Editing a minibinder against a CYTH domain protein

The surface this binder covers, on a CYTH domain-containing protein from Catalimonadaceae, combines hydrophobic side chains on strands with leucine-rich helical patches and scattered charges.

Target: MAKEIERKFLVDELPAFITSQYHGIDILQGYITNDTSGRQVRIRRKGGKYYLTVKDRGLLEREEVEIELSEAQFHALWPLTEARNLHKKRFEVPHGTFTIEVDVFEDKLCGLVMAEVEFTSVQQSQQLDVPSWFGKEVTEDLHYTNSHLASSQQVPDVRL

The binder has 64 residues, forming two helices joined by a loop.

Starting design: ETVEERMERERKVMLGLVDGVYEAYKKKRGPGAKYSKEEFKAEFLSIMDEPLAEALEKARRAAQ

The predicted pose of the binder on its target:
Amino acid sequence: MAKEIERKFLVDELPAFITSQYHGIDILQGYITNDTSGRQVRIRRKGGKYYLTVKDRGLLEREEVEIELSEAQFHALWPLTEARNLHKKRFEVPHGTFTIEVDVFEDKLCGLVMAEVEFTSVQQSQQLDVPSWFGKEVTEDLHYTNSHLASSQQVPDVRL
Amino acid sequence: ETVEERMERERKVMLGLVDGVYEAYKKKRGPGAKYSKEEFKAEFLSIMDEPLAEALEKARRAAQ
């Protein structure tokens, strides 16, 4: 399986054009498993559709599998994600040849805003013209993974 | 609905999804897929054993 290549940044002050010019996609995401060693089952509602994603190196042999859920299936499983879920609004913002995914977190993570950019290669990732409104890069900071954030009760304290 | 009834409903939903996850695995892996449906089902359900047990314990605590 090819590794995901992405860069992640905090956004201290979200520019007004993001919310005025782009539509935010509502995302509710929860983790049924809390095993981070490559074994993960999560469910997600995104833009009125529902998904289950399985990642398990043993059973799936390094593959990641996603299936669509009905609304009823999603809601029946949602209680399994208690204390391991997050709610955010995602804006997809063009930037040159890239698309920036700006996540404005809500509820328990209110106040956290992150920008993510995905790349097809390491070389491409090094060519990103970083917007002035990107803050601290947190690409390799495990506190800002979605699974960790889902289990957190507050925004991580970046000063520590 | 009791905690036990909720847990059984959650387990039945997961059982109902096994075939779909297996078919998606087969499609992605192609001829290299090594697990029978029954082996896959058993392993998939074992992944869920701990989350379901954890949910039950949390629900029992909340009911007290």

Nothing here is measured: structures and outcomes alike come from a prediction model. Each candidate is made from and compared with the parent, the best design so far, and its edits carry forward only if it becomes the parent. Residues are the binder's unless marked as the target's.

Problem: Tighter or looser binding after L17M/F44N/E50K?

Solution: Far looser, the model predicts, with no reliable pose. In the parent, L17 rests against target I67 and L69, F44 meets target V54, and E50 has no steady partner. Polar asparagine may suit that greasy surface poorly, but the edits cannot be separated.

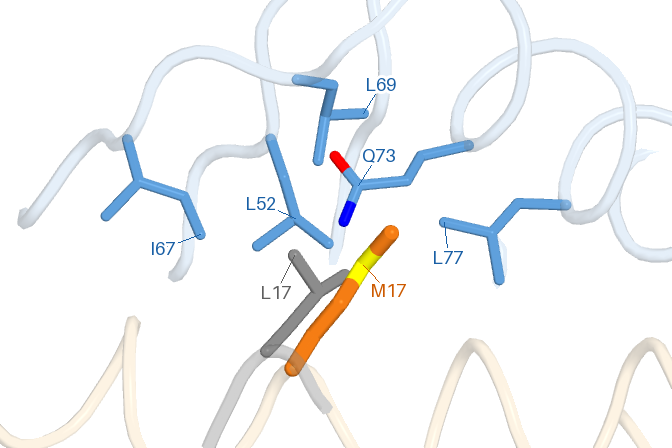
L17M beside target I67, L69 and L77, with the old side chain gray, the new one orange and target residues blue. Throughout, dashed lines are the polar contacts of just the one model drawn; only those that persist from model to model count as bonds in the text.

Problem: How would binding shift if the binder took on E10D/K28M?

Solution: It would likely weaken greatly, and the binder's placement becomes uncertain. Methionine cannot reproduce K28's hydrogen bond to the backbone of target E64, and aspartate may fall short of target L80, which E10 touches. Either could matter.

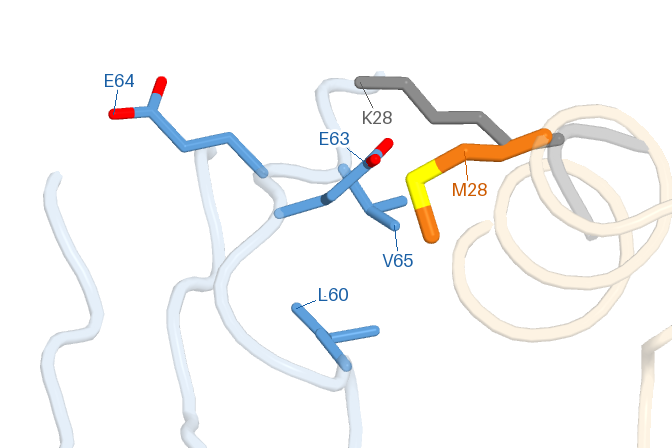
K28M near target E63, E64 and V65.

Problem: Is E10L/V13S likely to gain or lose affinity?

Solution: Likely to lose it. L10 adds target L77 to its contact with target L80, but S13 gives up valine's packing against target Q73 and L77, and L17 leaves target I67. These losses may together outweigh the gain.

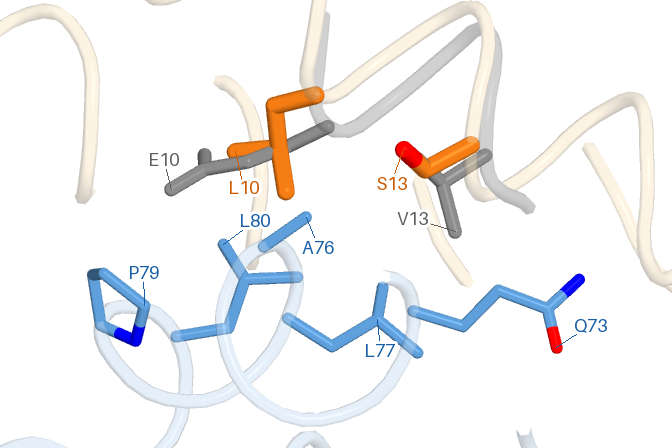
E10L/V13S facing target Q73, A76, L77 and L80.

Problem: What does E50D/P51F do to the strength of the complex?

Solution: It is predicted to weaken it severely, leaving no trustworthy pose. The parent's P51 sits against target I32 and T33, where phenylalanine may be too bulky, though the shorter acid at position 50 could contribute.

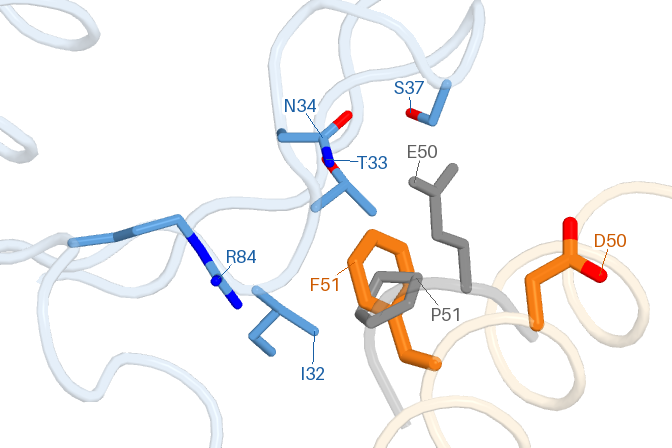
E50D/P51F near target I32, T33 and R84.

Problem: Tighter or looser with Y35K/P51A?

Solution: Tighter, by prediction, and this becomes the parent. In the loop, K35 keeps tyrosine's hydrogen bond to the backbone of target G58 and its contact with target L59, but leaves target E61. A51 keeps target I32 and drops target T33, while F44 leaves target V54. Lost contacts hardly explain a gain; perhaps alanine steadies the second helix better than proline.

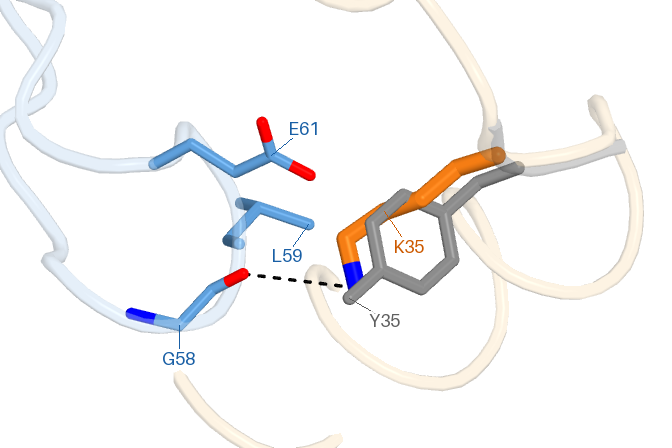
Y35K beside target G58, L59 and E61.

Problem: How would binding respond to G20F/E54Q?

Solution: It would probably weaken sharply, and no dependable pose emerges. G20 just brushes target I67, so a ring there may collide with the strand. Neutral glutamine also cannot keep E54's salt bridge to target R84.

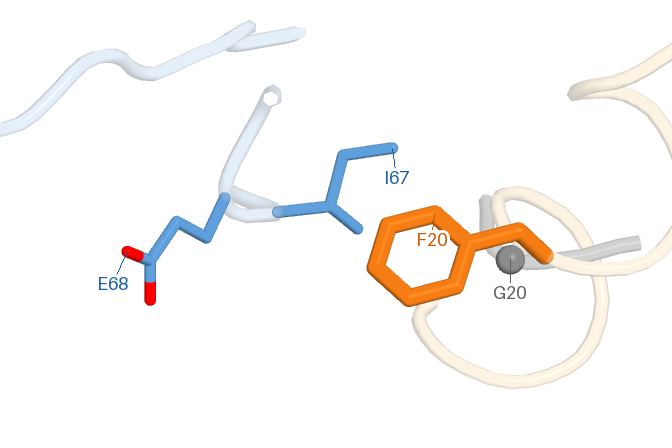
G20F laid onto the parent's pose, near target I67 and E68.

Problem: Should A24E/F40I/A51L gain or lose affinity?

Solution: It is expected to lose a great deal, with no clear docking position. In the parent, A24 meets target V65, A51 meets target I32, and F40 covers target L59 and L60. Crowding at either alanine site or loss of the ring could be responsible.

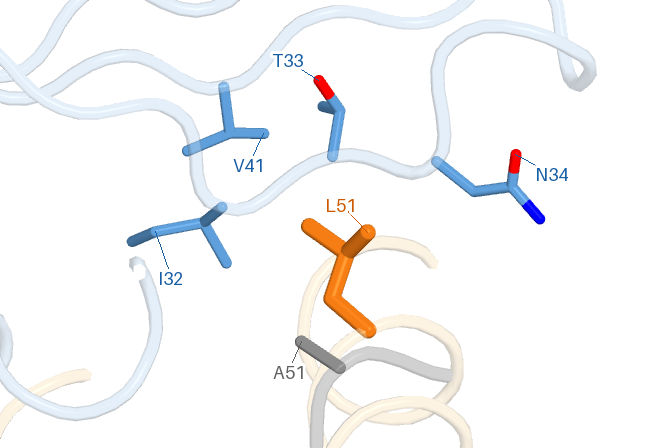
A51L near target I32, T33 and V41.

Problem: What does V13L/K35T do to the complex?

Solution: It greatly weakens it in the model. L13 keeps valine's partners, target Q73 and L77. T35 moves the loop's hydrogen bond from target G58 to target L59, K28 stops packing against target E64, and E43 approaches target D56. Repulsion between those last two may contribute.

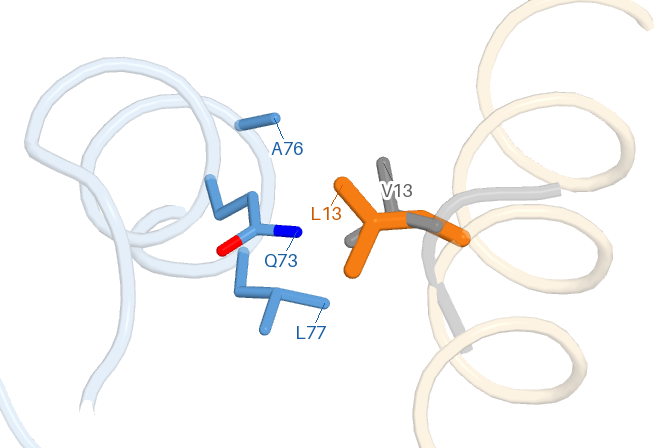
V13L facing target Q73, A76 and L77.

Problem: Tighter or looser after E10Y/E39D/A53P?

Solution: Neither, really, according to the prediction, so the parent stays. Y10 reaches target L77 as well as target L80, while positions 39 and 53 still lack steady partners. New packing by A51 and A55 may offset contacts lost by V13, V21 and K28.

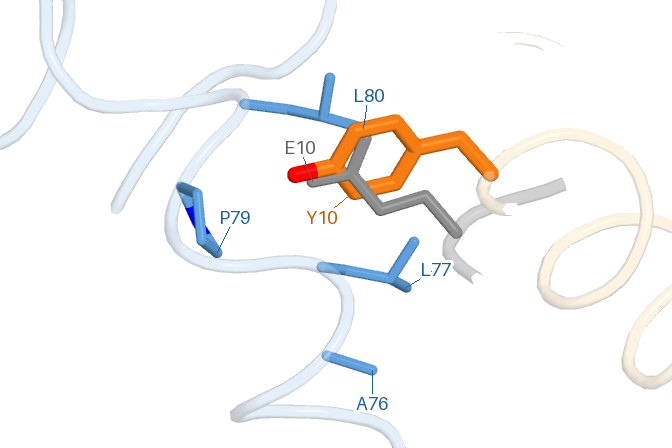
E10Y beside target L77 and L80.

Problem: How would R9F/E43P shift binding?

Solution: It would likely weaken dramatically. F9 settles against target A76, but position 43, K35 and F40 all lose their packing against target L59, and Y25 leaves target L60. Proline may distort the second helix and dislodge this cluster.

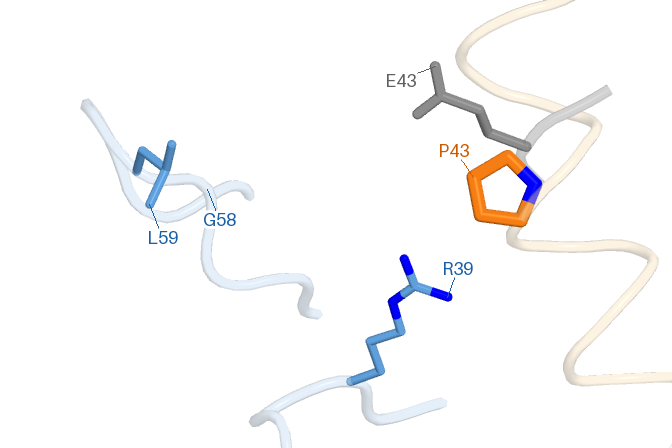
E43P near target R39, G58 and L59.

Problem: Is F44L/I47L likely to gain or lose affinity?

Solution: Likely neither, and the parent is kept. L44 retains target L59 and adds target V54; L47 retains target R39 and adds target T33 and V41. These hydrophobic swaps seem tolerated, but extra contacts bring no evident benefit.

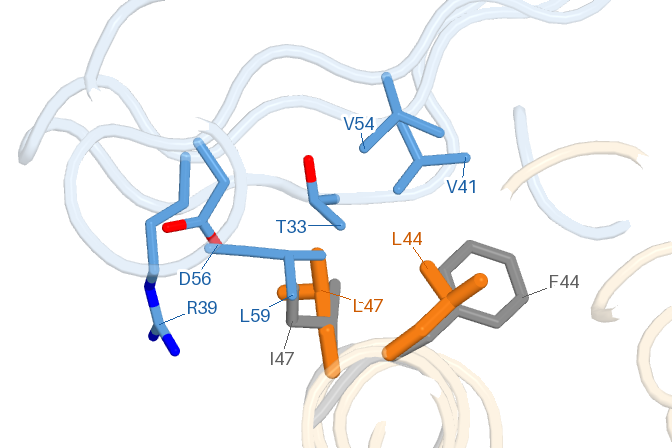
F44L/I47L among target T33, R39, V41, V54 and L59.

Problem: What does V3P/L45M do to the strength of the complex?

Solution: It is predicted to strengthen it, making this the parent. Neither position steadily touches the target before or after, and E43 loosens its contact with target L59, so the interface does not explain the gain.

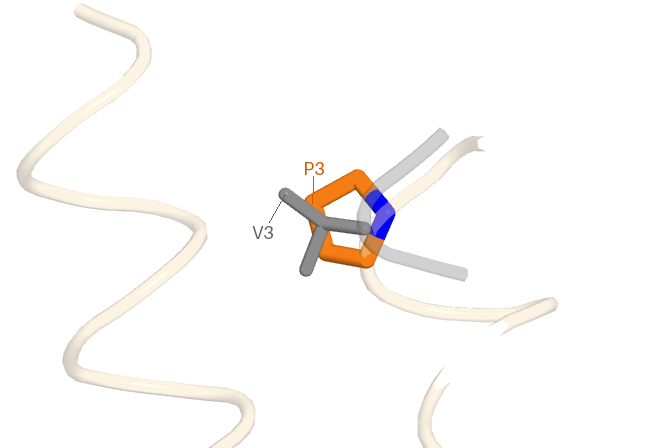
V3P, with no target residue close enough to draw.

Problem: Tighter or looser with A24L/K28L?

Solution: Much looser, in a prediction that cannot place the binder reliably. Leucine may overfill A24's space against target V65. At position 28 it removes both a positive charge beside target E63 and the group that hydrogen-bonds to the backbone of target E64.

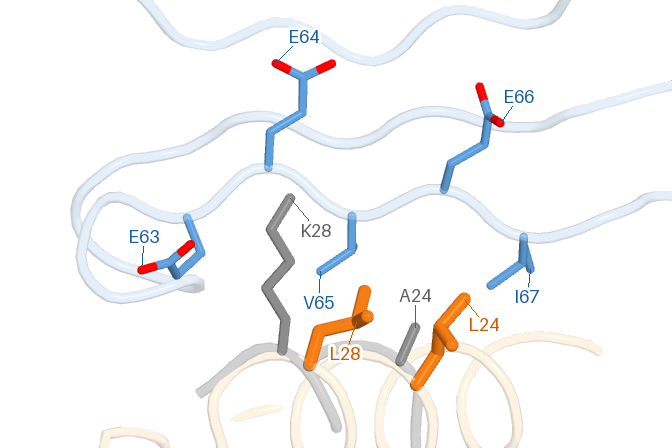
A24L/K28L laid onto the parent's pose, near target E63, E64 and V65.

Problem: How would binding change with K35D/F40N/M48Y?

Solution: It would probably fall steeply. D35 loses target G58 and L59, N40 loses target L59 and L60, and Y48 trades target V41 for target L80. Y25 also releases target L60 and E61. Uncovering the target's adjacent leucines plausibly costs more than a new salt bridge from R29 to target D56 repays.

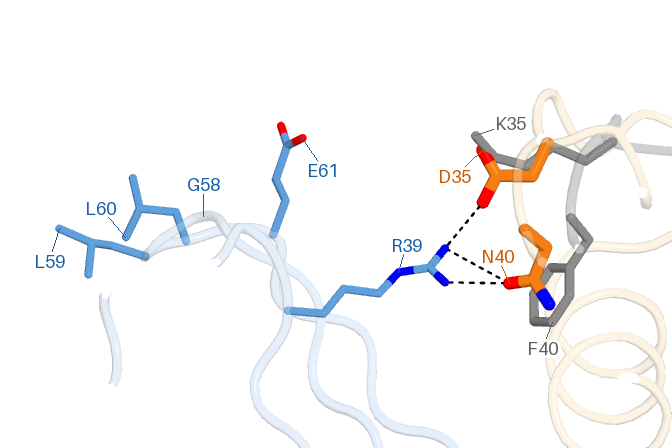
K35D/F40N near target R39, G58, L59 and L60.

Problem: Would L17S/F40L/M48Q gain or lose affinity?

Solution: It would likely lose heavily, and the binder adopts a different pose. S17 no longer holds target I67 and L69, L40 has no steady partner, and Q48 meets target I67 instead of target V41. Removing hydrophobic bulk from both helices probably undermines the original fit.

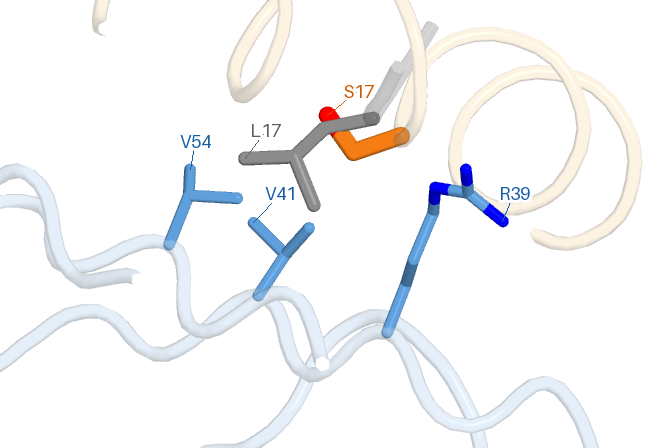
L17S near target R39, V41 and V54, with the old binder laid onto the new pose.

Problem: What does R9I/V13N do to the complex?

Solution: Nothing notable is predicted, and the parent stands. I9 has no steady contact, and N13 only grazes target A76 and L77. Valine's packing appears dispensable here, perhaps because M7 gains target L80 and K34's backbone hydrogen-bonds to target E61.

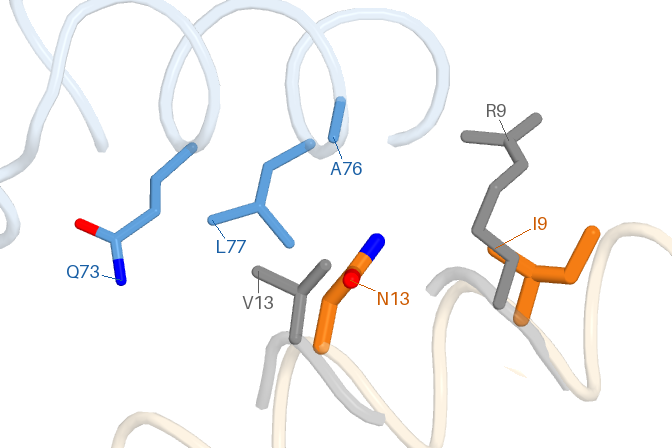
R9I/V13N facing target Q73, A76 and L77.

Problem: Tighter or looser after V13L/E43F?

Solution: Looser, the model suggests. L13 keeps the same partners, while F43 gains target R39, V54 and D56. However, A24 leaves target V65 and Y25 loses its hydrogen bond to target E61, so fitting the ring may come at the first helix's expense.

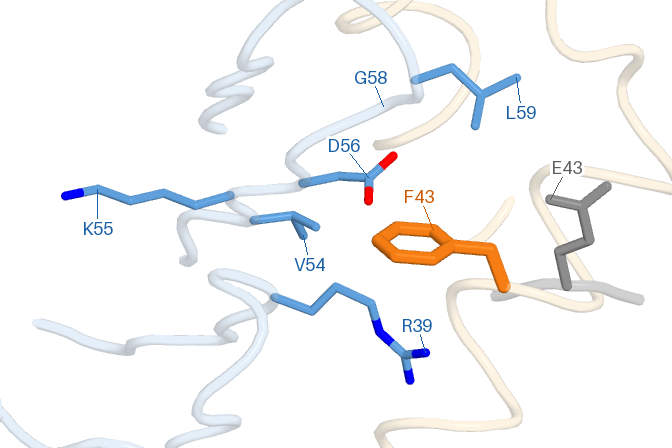
E43F beside target R39, V54 and D56.

Problem: How would binding shift with E10A/M14L/V18S?

Solution: It would probably strengthen, and this candidate becomes the parent. A10 only skims target L80, L14 keeps methionine's contact with target L77, and position 18 still has no steady partner. M7 and A55 now meet target L80, and K35 swaps packing against target L59 for a hydrogen bond to its backbone. The helices may seat better, though no single edit can take the credit.

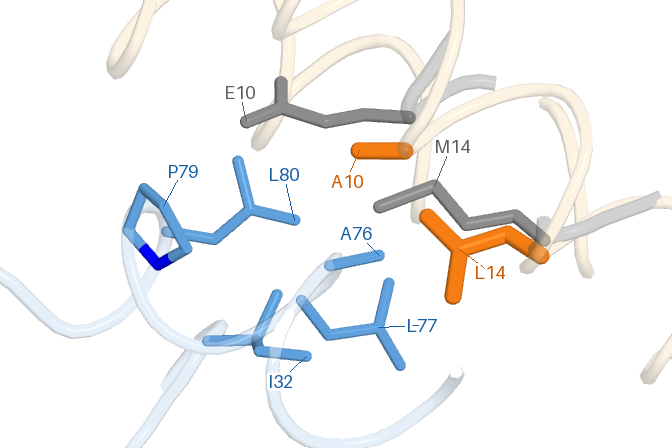
E10A/M14L near target A76, L77 and L80.

Problem: Is K35V/E38K/S46E likely to gain or lose affinity?

Solution: Likely neither, so the parent remains. V35 loses the hydrogen bonds to target G58 and L59, Y25 loses its bond to target E61, and positions 38 and 46 stay without steady contacts. Those bonds appear nonessential here.

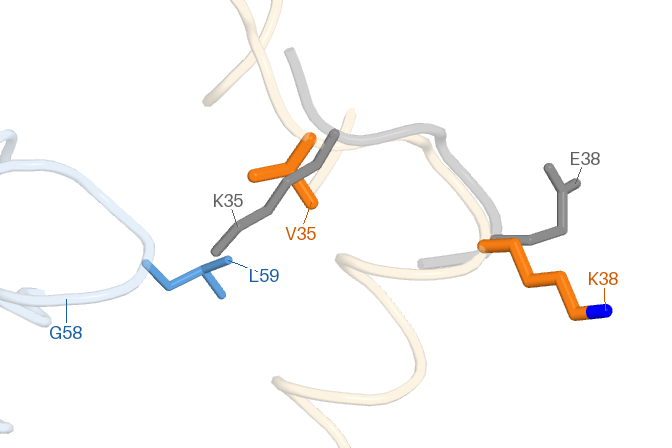
K35V/E38K near target G58 and L59.

The best design carries V3P/E10A/M14L/V18S/Y35K/L45M/P51A. It fares far better than the start in the predictions, with a confidently modelled interface.

Final design: ETPEERMERARKVLLGLSDGVYEAYKKKRGPGAKKSKEEFKAEFMSIMDEALAEALEKARRAAQ

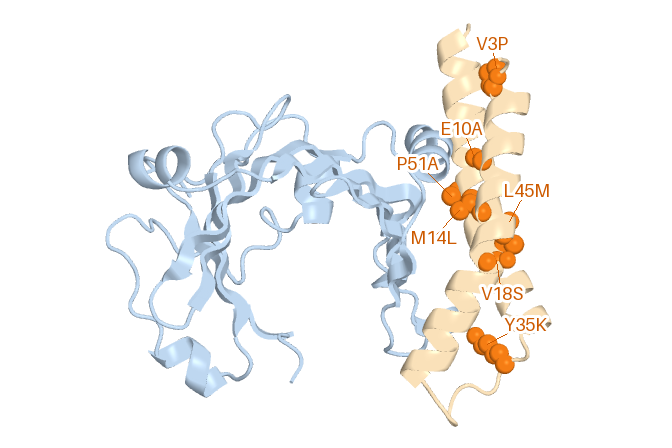
The final complex, with the target pale blue, the binder pale orange and side chains that differ from the start as orange spheres.

The predictions favor hydrophobic cover across this site: L17 on target I67 and L69, F40 on target L59 and L60, M48 on target I32 and V41, L14 on target L77, and M7, L52 and A55 around target L80. Leucines are tolerated at 44 and 47, while small alanines suit 24 and 51. Polar contacts complete the interface, with K28 bonding to the backbone of target E64, and R29, E50 and E54 forming salt bridges to target E61, R39 and R84 respectively. Positions 10, 13 and 35 can give up contacts in some combinations.

The predictions disfavor extra bulk at 20, 24 and 51, polar residues at 17, 40 and 44, proline at 43, and loss of K28 or the F40 ring. Each of those edits comes bundled with others, so these cautions are inferences. Overall, the favored binder keeps the target's hydrophobic patches covered and stays small where its helices pass close to the strands.